Design review of an antibody Fv against a Flavobacteriaceae four helix bundle protein

The target was a four helix bundle protein from Flavobacteriaceae, or possibly one domain of it, with this sequence: MQFTFSEKYKDNVILKETFEFAVAIVLYAEKLEEKRKFVLANQILKSATSIGANAKEAQNAESSADFIHKMKIALKEADETEYWLFVCQQ

The starting design was an antibody Fv with these heavy-chain and light-chain variable domains: VH: EVQLLESGGGLVQPGGSLRLSCAASGFTFSFYDMNWVRQAPGKGLEWVSSISSNGGSTYYADSLKGRFTISRDNSKNTLYLQMNSLRAEDTAVYYCARQLFTFFDIWGQGTLVTVSS VL: QSVLTQPPSASGTPGQRVTISCTGTSSNIPEGGFVSWYQQLPGTAPKLLIYGNDTRFSGVPNRFSGSKSGTSASLAISGLRSEDFADYYCGTIQQGDNTAVFGGGTRLEIK

Predicted complex (target, then binder):
Amino acid sequence: MQFTFSEKYKDNVILKETFEFAVAIVLYAEKLEEKRKFVLANQILKSATSIGANAKEAQNAESSADFIHKMKIALKEADETEYWLFVCQQ
Amino acid sequence: EVQLLESGGGLVQPGGSLRLSCAASGFTFSFYDMNWVRQAPGKGLEWVSSISSNGGSTYYADSLKGRFTISRDNSKNTLYLQMNSLRAEDTAVYYCARQLFTFFDIWGQGTLVTVSS
Amino acid sequence: QSVLTQPPSASGTPGQRVTISCTGTSSNIPEGGFVSWYQQLPGTAPKLLIYGNDTRFSGVPNRFSGSKSGTSASLAISGLRSEDFADYYCGTIQQGDNTAVFGGGTRLEIK
């Protein structure tokens, strides 16, 4: 997943999509736990928690520059998680 | 199956104490912030307290005035609420709720606390 | 003491659309903030319907929808059914101090 920060996008839209991605990862991890894939589920849950935590920090950003910085951290975590999910599906 | 099961409610006199427990199962308890939410008979939902996933941070509604203590034992997948100096206005069903980022996605069935002479 | 204001009741007939409002302030529903909605059927625990202002949680029928504008949010229920008789609550979690607040609740009656 590739996010683009530009003046055209509303901060709310990017933040909302980031939280939704984190929720989807949590739900997927719970399915892995049902299948007893606990090590993999734990790795994915750690990533979702990090994504959510950085999105929460961006929600409280003091400036546009601060928001962009905090969202870049969350989006980097999201990109790494997306790669792991691709690997899991193979 | 993801579940939250509260226990420890009952009848107690004003000034008394109770400890509520919430047993979690079917998910990795240590990854989630946990909350207590109460509902007085015929009234709406009132947030009581939250505790961070590792237990390092706790938060309380101002109305409690330091009478309640939230805690968790991640090795037992259990959330607790120690309630002291109970008053009639604390009479309510107490729900355990799992927090997922900005909302509460899993709720227990609740346990009734009645504070009465 | 709820800081989110909901009408205490709403009503509709089967098949109708109804909306339930949730009015806050910039401090509890800030720009960039998120509102969630919960359904409480009689005698049961609350159940999540909507998170992130307008995203349906897993398993929630698409006749439930949410929206947010400014410091106000709305839950809309189309195609009303008798099983929609319940109390509905909006809620927020304040990200700065991780405290939560609910609306006072709206009792929806199906006539």
């Amino acid at each position: 997943m590739q996010f683009t920060f530009s003046e055209k996008y509303k901060d709310n839209v990017i933040l909302k999509e980031t939280f939704e991605f984190a929720v989807a990862i949590v739900l997927y991890a719970e399915k892995l736990e049902e299948k007893r894939k606990f090590v993999l589920a734990n790795q994915i849950l750690k990533s979702a928690t990090s994504i959510g935590a950085n999105a929460k920090e961006a929600q409280n950003a003091e400036s546009s520059a601060d928001f962009i910085h905090k969202m870049k951290i969350a989006l980097k975590e999201a990109d790494e998680t997306e790669y792991w999910l691709f690997v899991c599906q193979q | 199956e993801v579940q939250l099961l509260e226990s420890g409610g009952g009848l107690v006199q004003p000034g008394g104490s109770l400890r509520l427990s919430c047993a979690a199962s079917g998910f990795t308890f240590s990854f989630y912030d946990m909350n207590w939410v109460r509902q007085a008979p015929g009234k709406g939902l009132e947030w009581v307290s939250s505790i961070s996933s590792n237990g390092g941070s706790t938060y309380y509604a101002d109305s409690l005035k330091g009478r309640f203590t939230i805690s968790r034992d991640n090795s037992k997948n259990t959330l607790y609420l120690q309630m002291n100096s109970l008053r009639a206005e604390d009479t309510a069903v107490y729900y355990c709720a799992r927090q997922l980022f900005t909302f509460f996605d899993i709720w227990g069935q609740g346990t009734l606390v009645t504070v009465s002479s | 003491q709820s800081v989110l204001t909901q009408p205490p009741s709403a009503s509709g007939t089967p098949g109708q659309r109804v909306t339930i409002s949730c009015t806050g302030t910039s401090s509890n529903i800030p720009e960039g903030g998120f509102v969630s909605w919960y359904q409480q059927l009689p005698g049961t625990a609350p159940k999540l319907l909507i998170y992130g202002n307008d995203t349906r949680f897993s398993g929630v029928p698409n006749r439930f929808s949410g929206s947010k504008s400014g410091t106000s949010a709305s839950l809309a229920i189309s195609g009303l059914r008798s099983e929609d008789f319940a109390d509905y609550y909006c809620g927020t979690i304040q990200q700065g101090d991780n405290t939560a607040v609910f609306g006072g609740g709206t009792r929806l009656e199906i006539k």

The site lay across the target's helices. At its centre was a hydrophobic patch formed by Phe19, Ala22, Val23, Val26 and Gly52, covered by heavy-chain Leu100, Phe101, Thr102 and Phe103 of CDR-H3. On one side, heavy-chain Arg98 formed a salt bridge with target Glu30, and CDR-H1 reached target Glu33 and Leu45. On the other, the light chain met a more polar rim that included target Lys16, Glu20, Lys56 and Gln59. Residues are numbered sequentially along each chain, not by an antibody scheme.

Every structure and every effect on binding described here came from computation, and none was measured. Each trial was compared with the parent sequence, meaning the best design up to that point.

Trial 1 made the heavy-chain substitution T102V in CDR-H3, where the threonine rested against target Phe19. The variant came out level with the parent sequence in the prediction and was not kept. Valine touched the same ring, while hydrogen bonds from light-chain Gly32 to target Gln59 and from light-chain Thr55 to target Lys16 disappeared. Threonine and valine have nearly the same shape, which may matter more here than the choice of hydroxyl or methyl.

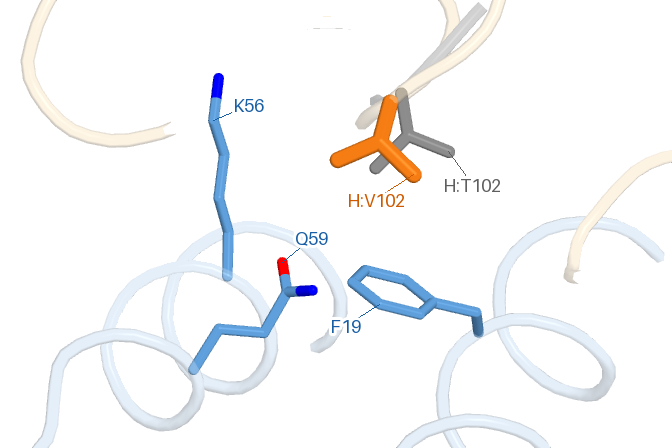
Heavy-chain T102V is shown with the old side chain in gray, the new one in orange, and target Phe19, Lys56 and Gln59 in blue. In every panel, a dashed line is a polar contact in that particular model; the text counts only contacts that most of the models share.

Trial 2 introduced light-chain Q95P in CDR-L3, replacing a glutamine that lay against target Lys56 and Gln59. In the prediction it came out ahead, and it became the parent sequence. Proline kept only the contact with Gln59, so added contacts do not explain the gain. A compact side chain may suit this edge of the site better than a long, flexible one.

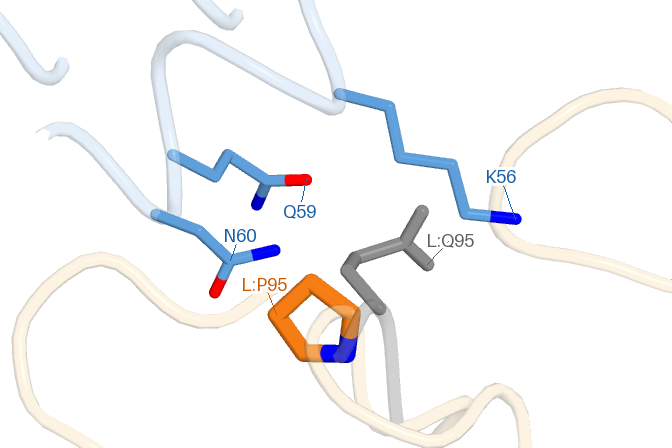
Light-chain Q95P is shown beside target Lys56, Gln59 and Asn60.

Trial 3 combined heavy-chain Q99F with light-chain F34H. Gln99 in CDR-H3 only grazed target Lys56, whereas Phe34 in CDR-L1 lay across target Leu15, Lys16 and Phe19. The pair came out far behind in the prediction and was dropped. Phe99 still only grazed Lys56, and His34 retained just Phe19. Heavy-chain Leu100 also lost target Val23, and heavy-chain Phe101 lost target Val26. The smaller, more polar histidine probably covered the nonpolar surface less well, but the cost cannot be divided between the substitutions.

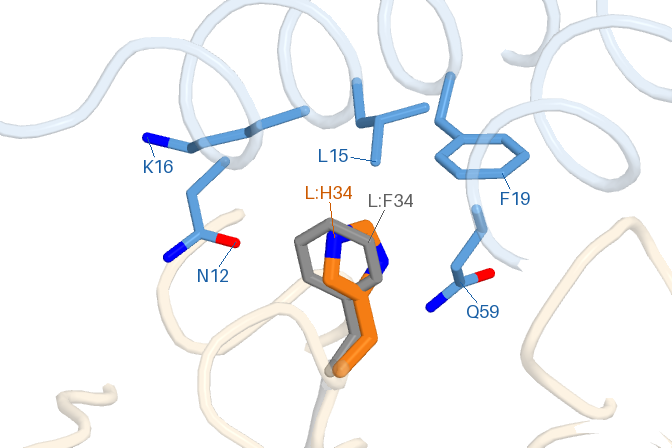
Light-chain F34H is shown with target Asn12, Leu15, Lys16, Phe19 and Gln59.

Trial 4 paired heavy-chain F101Y with light-chain F34R. Phe101 sat among target Phe19, Ala22, Val23, Val26 and Gly52, and Phe34 covered target Leu15, Lys16 and Phe19. The prediction put this variant far behind the parent sequence, which was retained. The complex could not be modelled reliably, leaving no new contacts to inspect. Burying a hydroxyl in the hydrophobic patch or placing arginine beside target Lys16 could each be costly, though neither was tested alone.

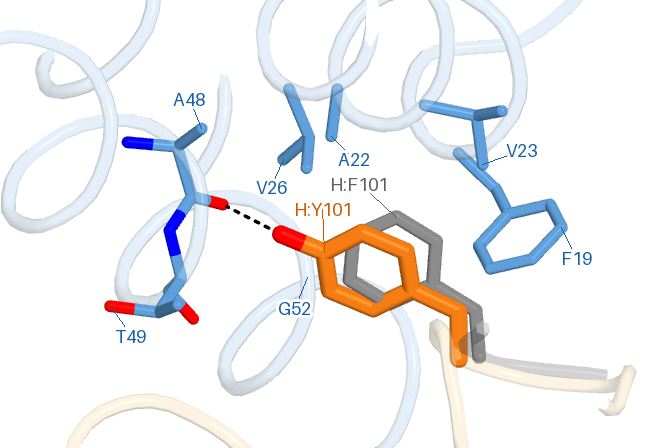
Heavy-chain F101Y is shown with target Phe19, Ala22, Val23, Val26, Ala48, Thr49 and Gly52.

Trial 5 made two light-chain substitutions, D54Y and G96L. Asp54 in CDR-L2 formed a salt bridge with target Lys16 while sitting near the like charge of target Glu20, and Gly96 in CDR-L3 brushed target Asn60. Together they came out far behind in the prediction, and neither was carried forward. No dependable binding geometry emerged. Tyrosine cannot form the salt bridge, and leucine may not fit where glycine did, but either explanation remains a guess.

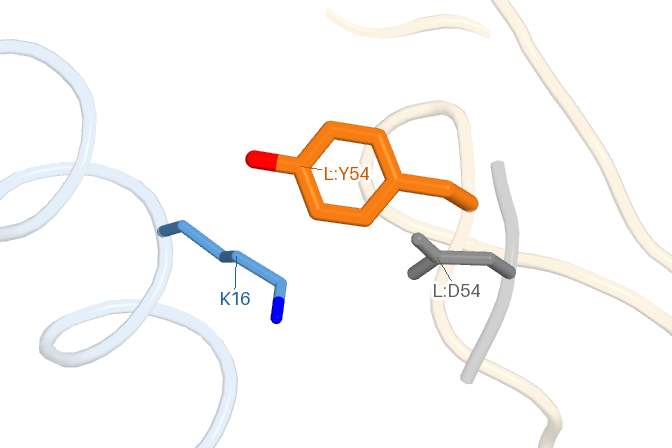
Light-chain D54Y is shown next to target Lys16.

Trial 6 tested light-chain G32N in CDR-L1, where the parent's glycine made only marginal contact with target Asn12 and Gln59. This substitution came out ahead in the prediction and joined Q95P in the parent sequence. Asn32 hydrogen bonded to target Gln59 through its own backbone and also bonded to the backbone of Gln59. Asparagine can both donate and accept hydrogen bonds, and it probably anchored the loop more securely to the polar rim.

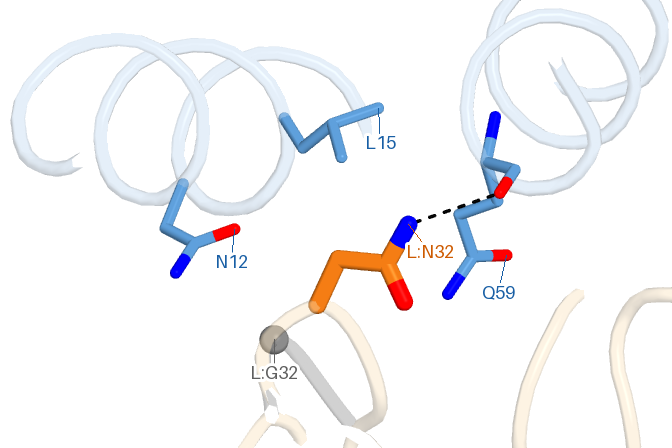
Light-chain G32N is shown with target Asn12, Leu15 and Gln59.

Trial 7 brought together light-chain E31F and P95D. Glu31 in CDR-L1 made a backbone hydrogen bond to target Asn12, and Pro95 rested on target Gln59. The result came out far behind in the prediction and was set aside. Phe31 kept the backbone bond and leaned on target Lys8, but Asp95 scarcely reached target Gln59 and Asn60. Light-chain Asn32 lost its bond to the Gln59 backbone, and heavy-chain Phe101 lost target Val26. A looser hold around Gln59 may have contributed, although neither substitution can be blamed individually.

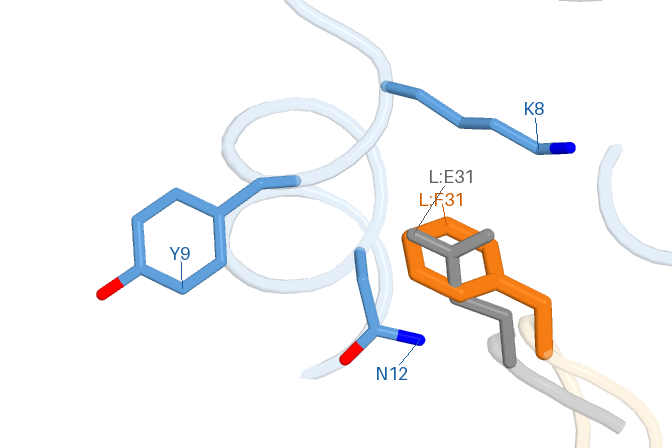
Light-chain E31F is shown with target Lys8, Tyr9 and Asn12.

Trial 8 made light-chain P95K alone, again replacing the proline that touched target Gln59. Lysine came out behind in the prediction, so proline stayed. The new side chain lay against target Asn60 instead of Gln59. Losing the Gln59 contact may have mattered, and a long, positively charged residue may be a poor neighbour for target Lys56.

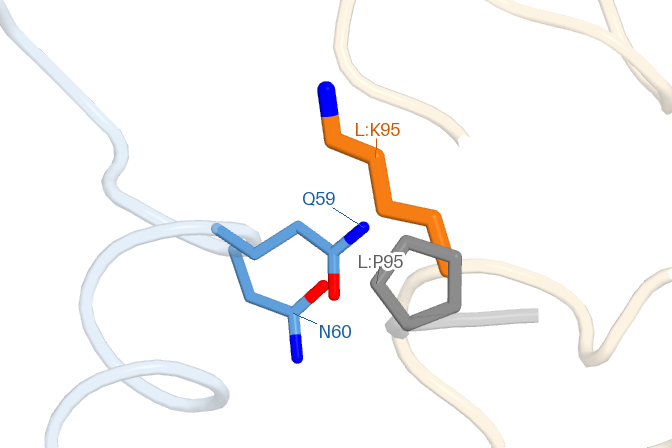
Light-chain P95K is shown beside target Gln59 and Asn60.

Trial 9 turned to CDR-H1 with heavy-chain F31A. The phenylalanine spread over target Asn42, Leu45, Lys46 and Thr49. The prediction placed the variant about even with the parent sequence, which went unchanged. Alanine touched only Leu45, and heavy-chain Thr28 gained contact with that same target residue. Either this compensated, or the ring contributed little at a peripheral, largely polar surface despite its many neighbours.

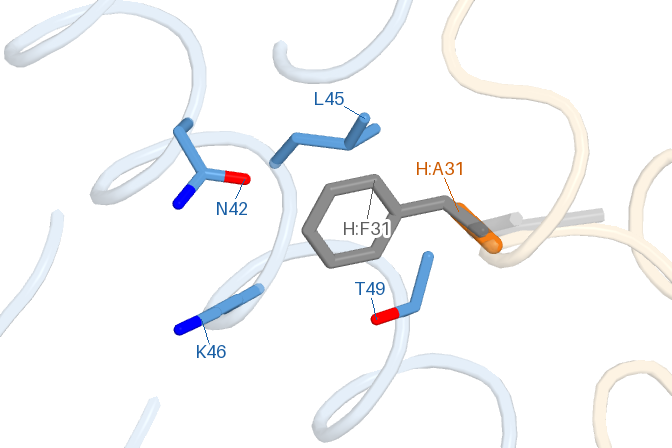
Heavy-chain F31A is shown with target Asn42, Leu45, Lys46 and Thr49.

Trial 10 combined heavy-chain Y32F and F101W. Tyr32 in CDR-H1 touched target Val26, and Phe101 occupied the central hydrophobic patch while its backbone hydrogen bonded to target Lys56. The pair came out ahead in the prediction, and both substitutions entered the parent sequence. Phe32 still touched Val26, and Trp101 kept all the old contacts while extending to target Ala48. Nearby, heavy-chain Phe27 gained contact with target Glu30, and heavy-chain Leu100 lost target Val26. The larger indole plausibly filled more of the space left by the target's small alanine and glycine residues, but its share of the gain was not separated from that of Y32F.

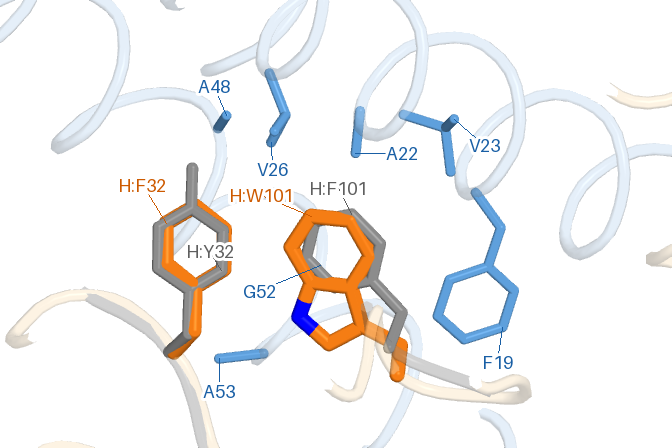
Heavy-chain F101W and Y32F are shown with target Phe19, Ala22, Val23, Val26, Ala48, Gly52 and Ala53.

Trial 11 made light-chain Y51V at a framework position whose tyrosine lay against target Glu20 and Val23. Valine came out far behind in the prediction and was discarded. There was no trustworthy model of the complex from which to read new contacts. A short, branched side chain probably could not span the distance the ring did, and the tyrosine may also have supported the neighbouring loops.

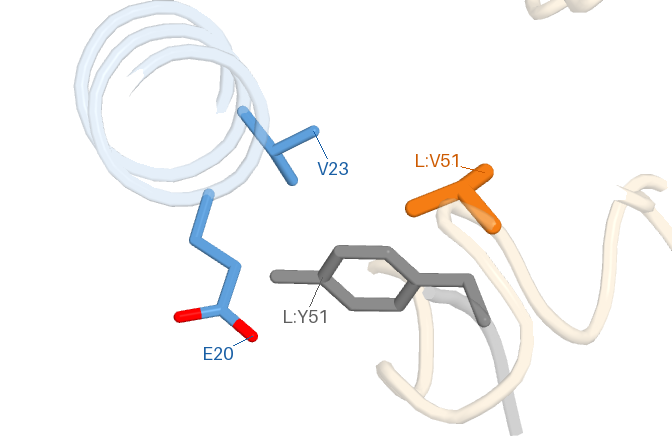
Light-chain Y51V is shown next to target Glu20 and Val23.

Trial 12 tested light-chain P95T. In the current parent sequence, the proline touched target Gln59 and made a backbone hydrogen bond to target Asn60. Threonine came out neither ahead nor behind in the prediction, and proline was retained. Both interactions survived, although heavy-chain Phe31 lost contact with target Thr49. This suggests that the position suits a compact, uncharged residue and does not specifically need the proline ring.

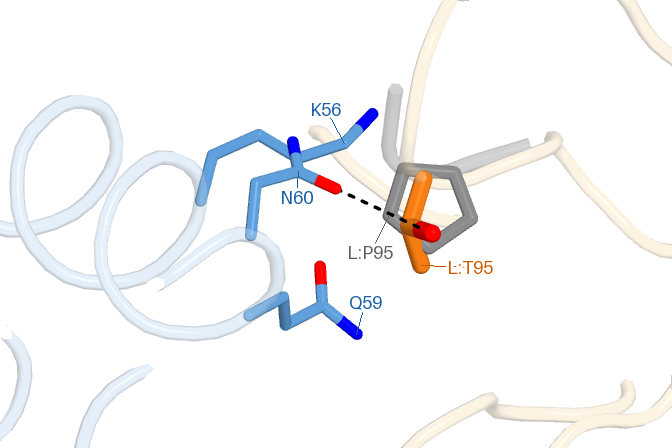
Light-chain P95T is shown with target Lys56, Gln59 and Asn60.

Trial 13 introduced light-chain E31D. The glutamate now formed a salt bridge with target Lys8 as well as its backbone bond to target Asn12. The two designs came out roughly level in the prediction, so the parent sequence stood. The shorter aspartate gave up the salt bridge, kept the backbone bond and added a hydrogen bond to Asn12. The exchange may have balanced out, or these polar contacts at the edge may carry little weight.

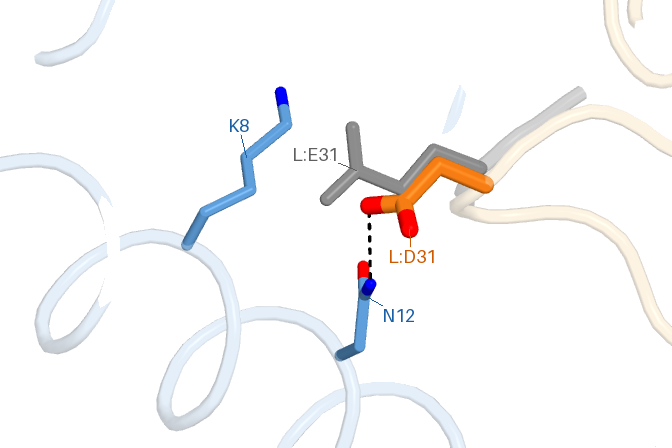
Light-chain E31D is shown beside target Lys8 and Asn12.

Trial 14 made heavy-chain F103L in CDR-H3, where the ring rested on target Val23. The prediction showed essentially no change, and the substitution was not adopted. Leucine only just reached Val23. That contact was probably dispensable because heavy-chain Leu100 and Trp101 and light-chain Tyr51 also covered the valine.

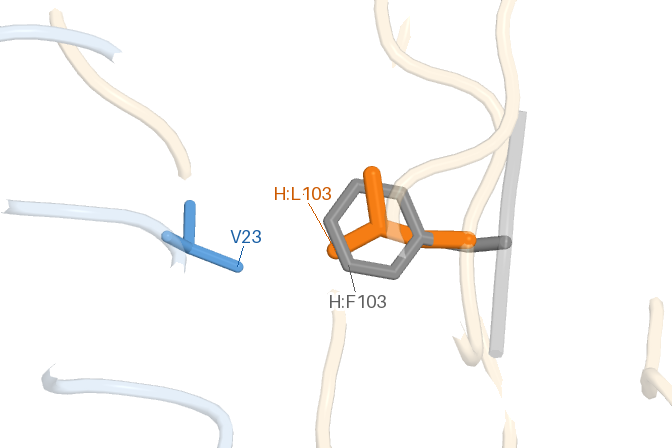
Heavy-chain F103L is shown next to target Val23.

Trial 15 tested light-chain F34S, replacing the ring that covered target Leu15, Lys16 and Phe19. Serine came out behind in the prediction, and phenylalanine stayed. Ser34 lost those contacts and merely brushed target Gln59. Heavy-chain Trp101 lost target Val26, light-chain Pro95 exchanged its bond to target Asn60 for contact with target Lys56, and light-chain Asp54 no longer sat close to target Glu20. The likely cost was the uncovered nonpolar surface, which also fits the paired trials with histidine and arginine at this position.

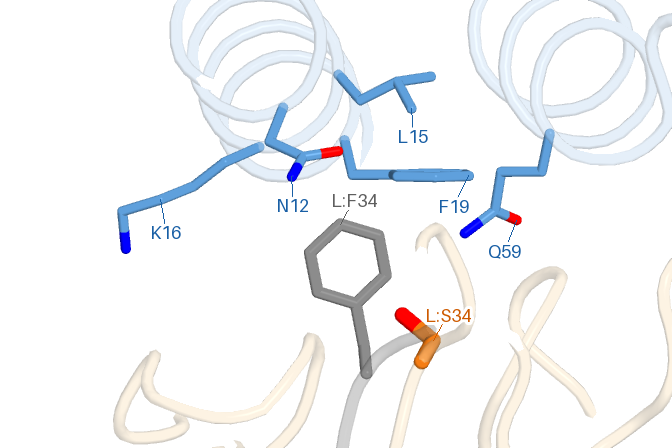
Light-chain F34S is shown with target Asn12, Leu15, Lys16, Phe19 and Gln59.

The best design overall was the one from trial 10, carrying heavy-chain Y32F and F101W and light-chain G32N and Q95P. It came out far ahead of the starting design in the prediction, and its interface was modelled with confidence.

Its sequence was: VH: EVQLLESGGGLVQPGGSLRLSCAASGFTFSFFDMNWVRQAPGKGLEWVSSISSNGGSTYYADSLKGRFTISRDNSKNTLYLQMNSLRAEDTAVYYCARQLWTFFDIWGQGTLVTVSS VL: QSVLTQPPSASGTPGQRVTISCTGTSSNIPENGFVSWYQQLPGTAPKLLIYGNDTRFSGVPNRFSGSKSGTSASLAISGLRSEDFADYYCGTIQPGDNTAVFGGGTRLEIK

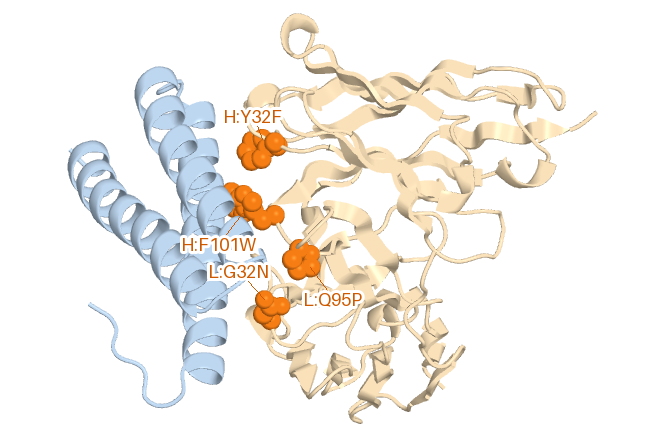
The whole final complex is shown with the target in pale blue, the binder in pale orange, and the side chains that differ from the start as orange spheres.

For this target, the predictions favored aromatic coverage of the hydrophobic patch and its border. Heavy-chain position 101 carried the centre, with tryptophan there and phenylalanine at heavy-chain 32 the best combination tried. Light-chain Phe34 over target Leu15, Lys16 and Phe19, and light-chain Tyr51 over target Glu20 and Val23, were each preferred to a smaller replacement. At the polar rim, the predictions favored asparagine at light-chain 32 to hydrogen bond with target Gln59, and a compact, uncharged proline or threonine at light-chain 95. The salt bridges from heavy-chain Arg98 to target Glu30 and from light-chain Asp54 to target Lys16 remained in the best design, but neither was tested alone. Heavy-chain positions 31, 102 and 103 and light-chain position 31 each tolerated a substitution without predicted gain.

The predictions argued against small residues at light-chain 34 and 51 and against lysine at light-chain 95. With less certainty, because they appeared only in pairs, the substitutions to avoid also included heavy-chain Q99F and F101Y and light-chain E31F, F34H, F34R, D54Y, P95D and G96L.